Side-chain substitutions in a nanobody against hypoxia-inducible factor-proline dioxygenase

The target is hypoxia-inducible factor-proline dioxygenase, possibly just one domain of it: MVACYPGNGTGYVKHVDNPSHDGRCITCIYYLNKNWTEEHGGVLRIFPEGKSYVADVQPLFDRLLFFWSDRRNPHEVQPSYSSRYAITVWYFDAAERAEAKRTCASVSVLTENNCTGQRG

The starting binder is a 123-residue nanobody: DVQLVESGGGLVQAGGSLRLSCAASGFTSDNLAMYWGRQAPGKGREWVSGIVLFFGFIYYASSVKGRFTISRDNAKNTLYLQMNNLKPEDTALYYCATTPGIFTPGSDAYAYWGQGTQVTVSS

A model of the two together, with the target as the first chain:
Amino acid sequence: MVACYPGNGTGYVKHVDNPSHDGRCITCIYYLNKNWTEEHGGVLRIFPEGKSYVADVQPLFDRLLFFWSDRRNPHEVQPSYSSRYAITVWYFDAAERAEAKRTCASVSVLTENNCTGQRG
Amino acid sequence: DVQLVESGGGLVQAGGSLRLSCAASGFTSDNLAMYWGRQAPGKGREWVSGIVLFFGFIYYASSVKGRFTISRDNAKNTLYLQMNNLKPEDTALYYCATTPGIFTPGSDAYAYWGQGTQVTVSS
Repeated sequence: MVACYPGNGTGYVKHVDNPSHDGRCITCIYYLNKNWTEEHGGVLRIFPEGKSYVADVQPLFDRLLFFWSDRRNPHEVQPSYSSRYAITVWYFDAAERAEAKRTCASVSVLTENNCTGQRG
Repeated sequence: DVQLVESGGGLVQAGGSLRLSCAASGFTSDNLAMYWGRQAPGKGREWVSGIVLFFGFIYYASSVKGRFTISRDNAKNTLYLQMNNLKPEDTALYYCATTPGIFTPGSDAYAYWGQGTQVTVSS
């Protein structure tokens, strides 16, 4: 998925990509933002479950980021003051994904409803 | 508790090869990646190569690409670094590391480290 996030001082509230067993296992983000500085904001802040630290990741050009998609990694996007571009790829656990398809609406419903995991 | 024990370091002539091993134990389901870093005398830690454990994504620092090969034996929970065409500037303490749940290639943040194994490359 390719995403463009607004840079007008908005961010994204703290959330979990896969809070409800939709099959997503690993979130992979590739950032596209050339010449990104600290003044532009847009830091991805991750709050790893059970850890005493907070992980801050700047959305720098050519940066890859991997993290567990479930409740282990609640995260938020701090306010952004420039247009913030990213490619997001989710890797699926095959068994969990198959179960989600049997018990839930189609993949298109998750995509069309901009599932809660889309706010990363 | 996570334990990482490195071995295979030593003294080698320029152009030579070494194979480093990292025996890992105490991993939880949270451990996302393993990697090698190094620290030369008078320098900060440098990220060398890493692998995402779930699906085997591999990344190399540009200074070692084409010369070093990372691999993992899943059954033995052991990480390897095959180092070929060694140069004096590769002299460093080499350590393996693991990250619990977050991995950014090229960064040593949020990692848990082993004690390291010394590699010395003479000219």

The site lies mostly on the target's strands, where Ile26, Ile46, Val57, Leu64, Leu65, Phe66, Trp68 and Tyr91 offer a largely hydrophobic surface alongside the charged Asp56 and Arg63. Target loops add residues such as Lys51, Tyr53, Arg72 and Asn73. Numbering runs sequentially along each chain, with no antibody scheme.

Every structure and binding change here is a computational prediction, not an observation. The starting nanobody cannot be placed reliably on the target, so its contacts are unknown.

Trial 1 is D30S, which swaps an acidic side chain in the binder's CDR1 for a small, neutral one. Against the start, predicted binding is about equivalent. The pose is still too uncertain to interpret, and Asp30 stays.

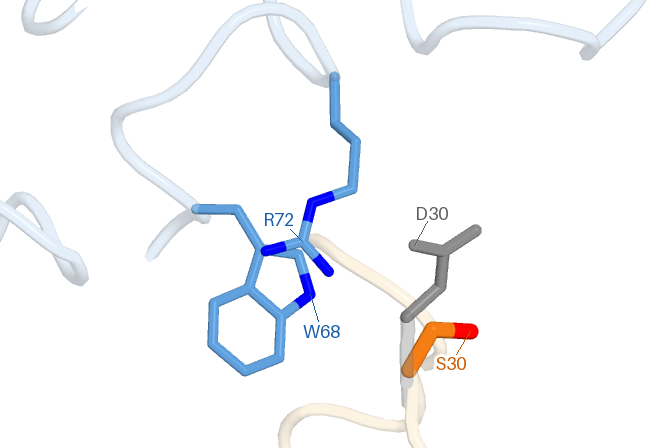
D30S, with the old side chain in gray, the new one in orange, and target Trp68 and Arg72 in blue. These views use one predicted model apiece and draw its polar contacts as dashes; some don't hold up in repeat predictions, and the text doesn't count them.

Trial 2, L32Y, replaces a CDR1 leucine with a larger aromatic residue. The substitution is predicted to be unfavorable for binding. There are no dependable contacts to explain why, and Leu32 is kept.

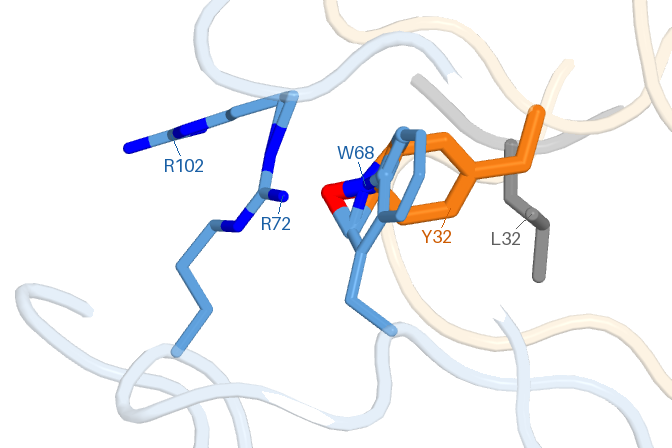
L32Y with target Trp68, Arg72 and Arg102, the old binder laid onto the new pose.

Trial 3, Y110N, trades a ring in CDR3 for a short amide. Computed binding to the target is essentially unaltered. The nanobody's placement remains unresolved, and Tyr110 stays.

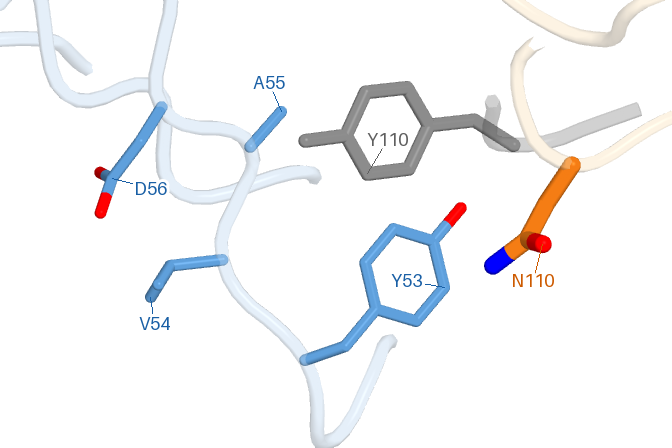
Y110N with target Tyr53, Val54, Ala55 and Asp56.

Trial 4, L32D, puts a negative charge in place of the CDR1 leucine. The change is predicted to hurt binding and is dropped. Losing a hydrophobic side chain may be the cost, though there is no reliable pose to check this against.

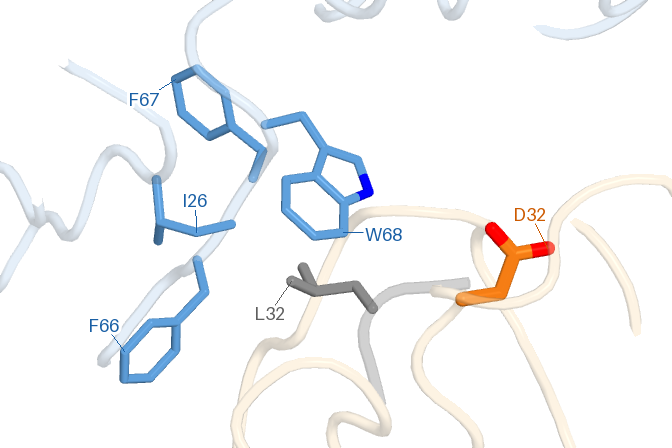
L32D with target Ile26, Phe66, Phe67 and Trp68.

Trial 5, I102V, shortens a branched CDR3 side chain by one carbon. Its modelled binding roughly matches that of the start, which is still the best design so far. The pose remains in doubt.

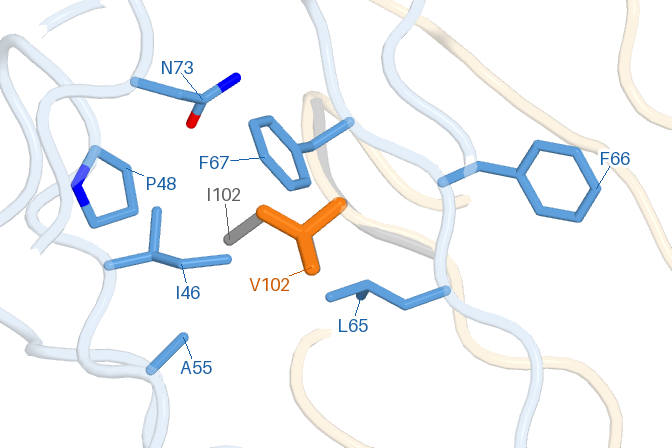
I102V with target residues including Ile46, Pro48 and Leu65.

Trial 6, L32F, gives CDR1 an aromatic ring without tyrosine's hydroxyl. It is computed to be unfavorable for binding, so Leu32 stays. With two rings and an acid all faring worse, this position may prefer a medium-sized aliphatic side chain, although none of these variants has a trustworthy pose.

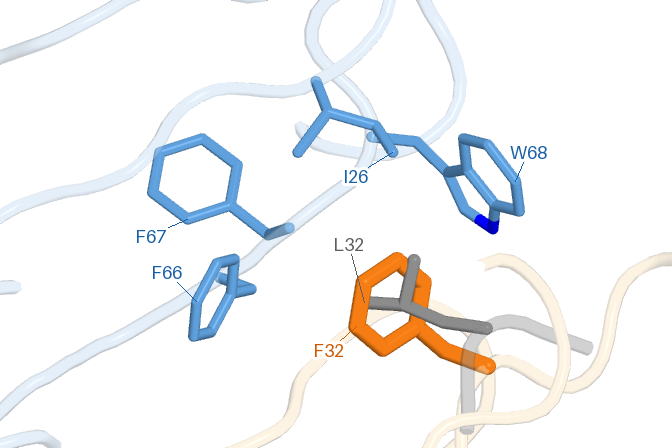
L32F with target Ile26, Phe66, Phe67 and Trp68.

Trial 7, D30A, cuts the CDR1 aspartate back to a methyl group. The computation gives about the same binding, again without a settled pose. The charge seems to matter little in this background, and Asp30 is retained.

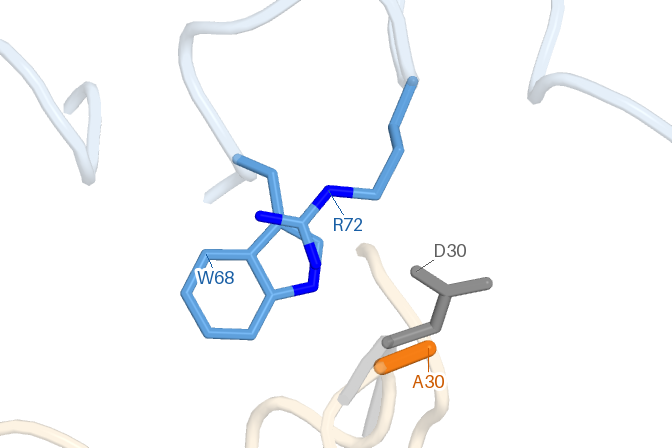
D30A with target Trp68 and Arg72.

Trial 8, F54L, exchanges a CDR2 phenylalanine, whose contacts are unknown, for leucine. The change is predicted to help binding, making this the best design so far. The nanobody now has an interpretable pose, with Leu54 resting against target Ile26 and Trp68. A smaller, branched side chain probably fits this hydrophobic patch more easily than a rigid ring.

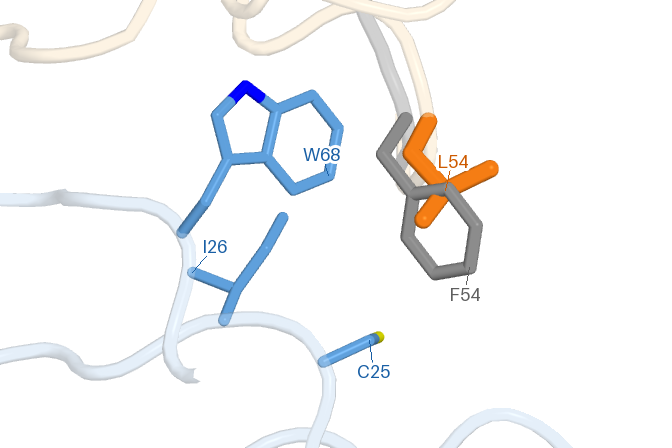
F54L with target Cys25, Ile26 and Trp68.

Trial 9 is T104I in CDR3, where threonine lies against target Arg63. Compared with the best design so far, predicted binding is stronger, and the substitution is carried forward. Ile104 keeps that contact and also reaches target Val57 and Leu65. Isoleucine branches like threonine but is longer and lacks the hydroxyl, which likely suits these nonpolar neighbors.

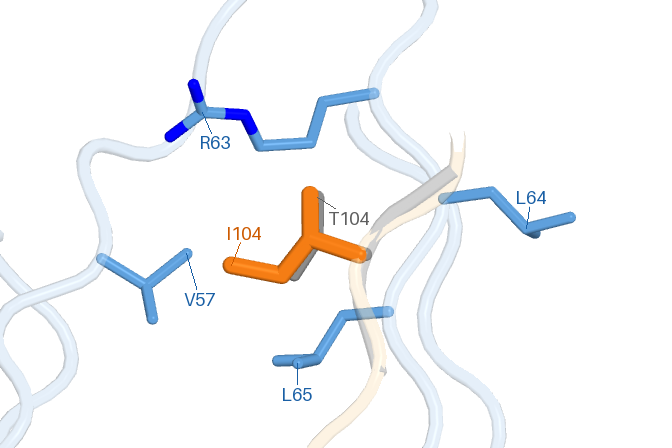
T104I with target Val57, Arg63, Leu64 and Leu65.

Trial 10, I104Y, puts a ring where isoleucine touches target Val57, Arg63 and Leu65. This is modelled as unfavorable for binding, and Ile104 stays. Tyr104 meets the same residues, and binder Tyr112 gains a hydrogen bond to target Lys51. However, binder Phe103 loses its packing against target Phe66, and binder Pro105 loses both Leu64 and Phe66. The bulky ring may be nudging its CDR3 neighbors off the strand.

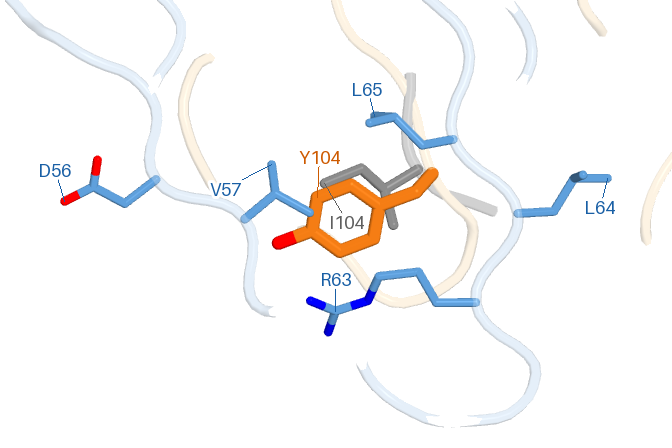
I104Y with target Asp56, Val57, Arg63, Leu64 and Leu65.

Trial 11, I104W, places tryptophan at that same isoleucine's spot by target Val57, Arg63 and Leu65. Computed binding is weaker, so Ile104 stays again. Trp104 keeps those partners and binder Ile102 picks up target Pro48, but binder Pro105 parts from target Phe66, and binder Tyr110 loses a hydrogen bond to the backbone of target Asp56. Position 104 seems to reward hydrophobic bulk only while the surrounding loop can stay seated.

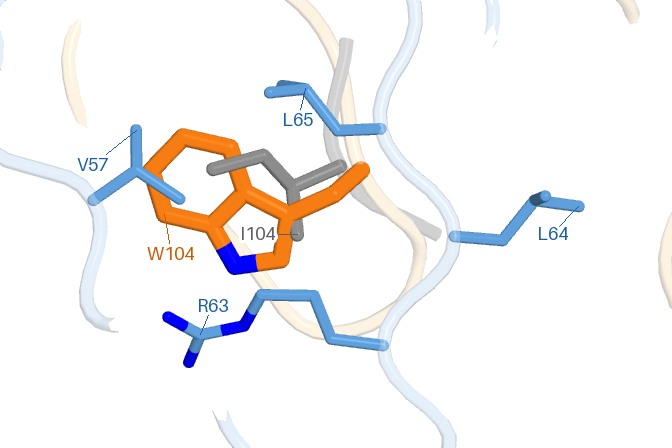
I104W with target Val57, Arg63, Leu64 and Leu65.

Trial 12, F57Y, adds a hydroxyl to a CDR2 ring that touches target Phe66 and Tyr91. The change is predicted to be about neutral for binding, and the binder keeps Phe57. Tyr57 holds on to Tyr91 but loses Phe66, suggesting that this particular contact contributes little or is compensated.

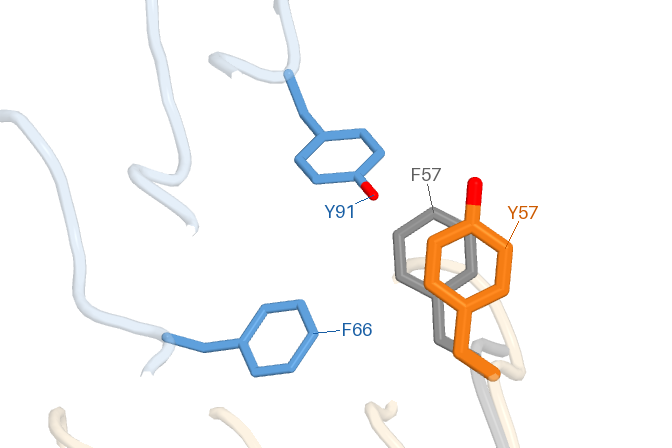
F57Y with target Phe66 and Tyr91.

Trial 13, V52I, lengthens a CDR2 valine that sits against target Phe66. Next to the best design so far, expected binding is roughly equivalent, so Val52 stays. Ile52 still touches Phe66, while binder Phe57 no longer does. The extra carbon may simply displace a neighbor.

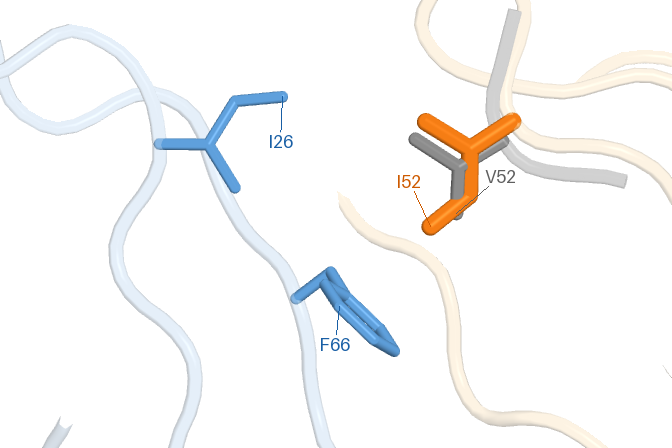
V52I with target Ile26 and Phe66.

Trial 14 is F103N in CDR3, where phenylalanine both presses against target Phe66 and shares a backbone-to-backbone hydrogen bond with it. The substitution is predicted to be unfavorable for binding and is dropped. Asn103 preserves the hydrogen bond but loses the packing, which implies that the ring supplies something the backbone pairing alone cannot.

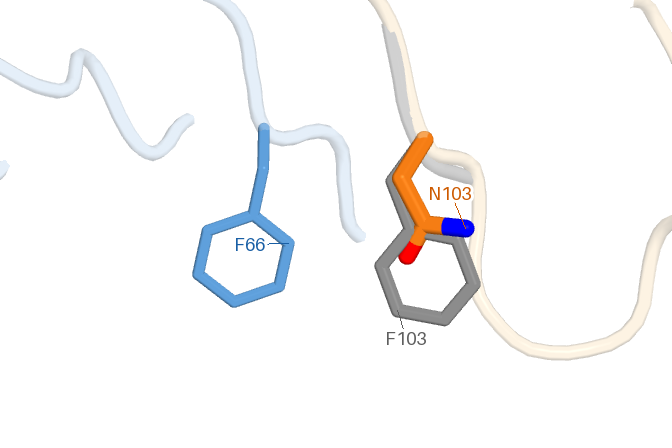
F103N with target Phe66.

Trial 15, P100E, replaces a CDR3 proline that only grazes target Tyr53 and Trp68. The computed result is tighter binding, and the substitution is carried forward. Glu100 forms a salt bridge with target Lys51. The likely gain is a charge pair at a position that was doing little, though removing proline's backbone constraint could also contribute.

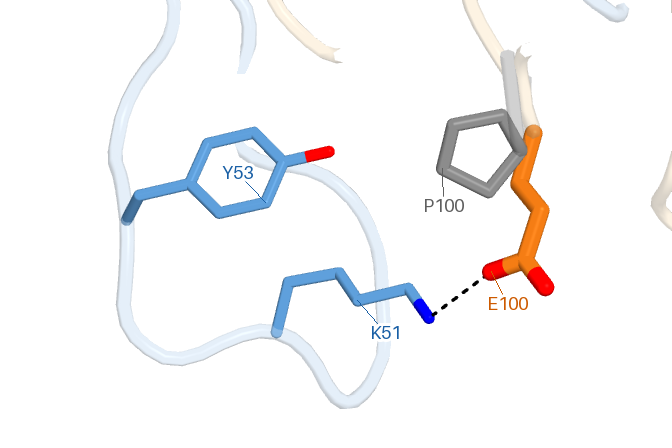
P100E with target Lys51 and Tyr53.

Trial 16, F55I, changes a CDR2 phenylalanine in contact with target Cys25, Ile26 and Tyr91. The change helps modelled binding and is kept. Ile55 still touches Tyr91 but trades Cys25 and Ile26 for Phe66. As at position 54, a compact aliphatic side chain may nest among the target's rings better than phenylalanine does.

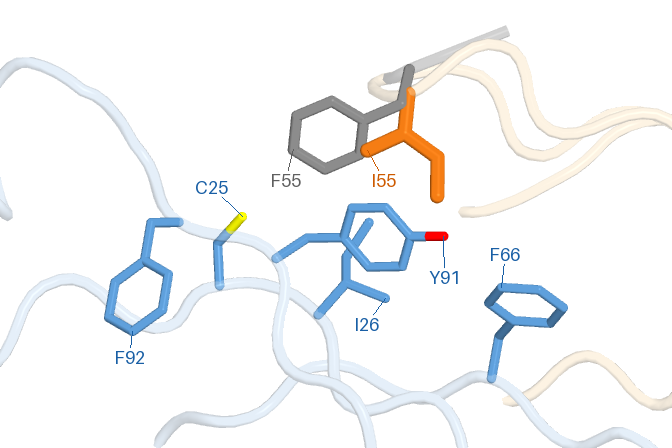
F55I with target Cys25, Ile26, Phe66, Tyr91 and Phe92.

The best design overall combines F54L, F55I, P100E and T104I: DVQLVESGGGLVQAGGSLRLSCAASGFTSDNLAMYWGRQAPGKGREWVSGIVLLIGFIYYASSVKGRFTISRDNAKNTLYLQMNNLKPEDTALYYCATTEGIFIPGSDAYAYWGQGTQVTVSS

Its predicted binding is far better than that of the start, and its interface is modelled with moderate confidence.

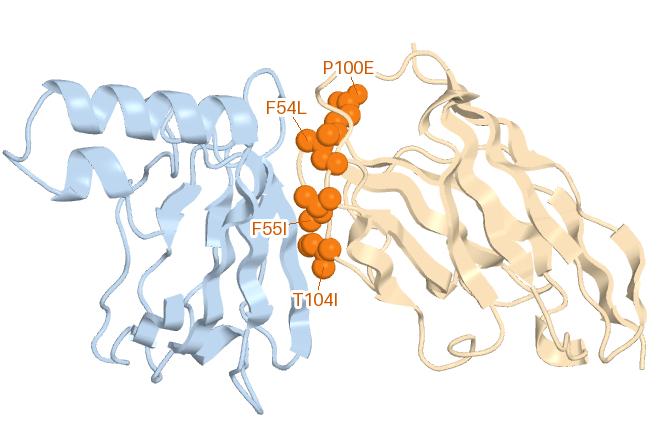
The final complex, with the target in pale blue, the binder in pale orange and the side chains that differ from the start as orange spheres.

For this target, the predictions favor a hydrophobic cluster around its Phe66, which binder Leu32, Val52, Ile55, Phe57, Phe103 and Pro105 all touch. They favor medium-sized aliphatic side chains at several binder positions: leucine at 32 and 54 against target Ile26 and Trp68, isoleucine at 55 against Phe66 and Tyr91, and isoleucine at 104 against Val57, Arg63 and Leu65. At 103 they prefer phenylalanine to asparagine, while 52 and 57 tolerate the close relatives tried.

Polar contacts complete the modelled interface. Binder Gly101 and Phe103 pair backbone to backbone with target Trp68 and Phe66, and glutamate is favored at 100, opposite target Lys51. Binder Asp30 forms a salt bridge with target Arg72, Ile102 touches target Ile46, and Tyr110 lies against target Tyr53 and Ala55. How much these three matter is unclear, since they were varied only while the pose was uncertain.

The predictions argue against tyrosine, phenylalanine or aspartate at binder position 32, phenylalanine at 54 or 55, and large aromatic residues at 104. Even on a surface this rich in rings, they tend to favor a side chain that fits alongside its neighbors over the biggest one available.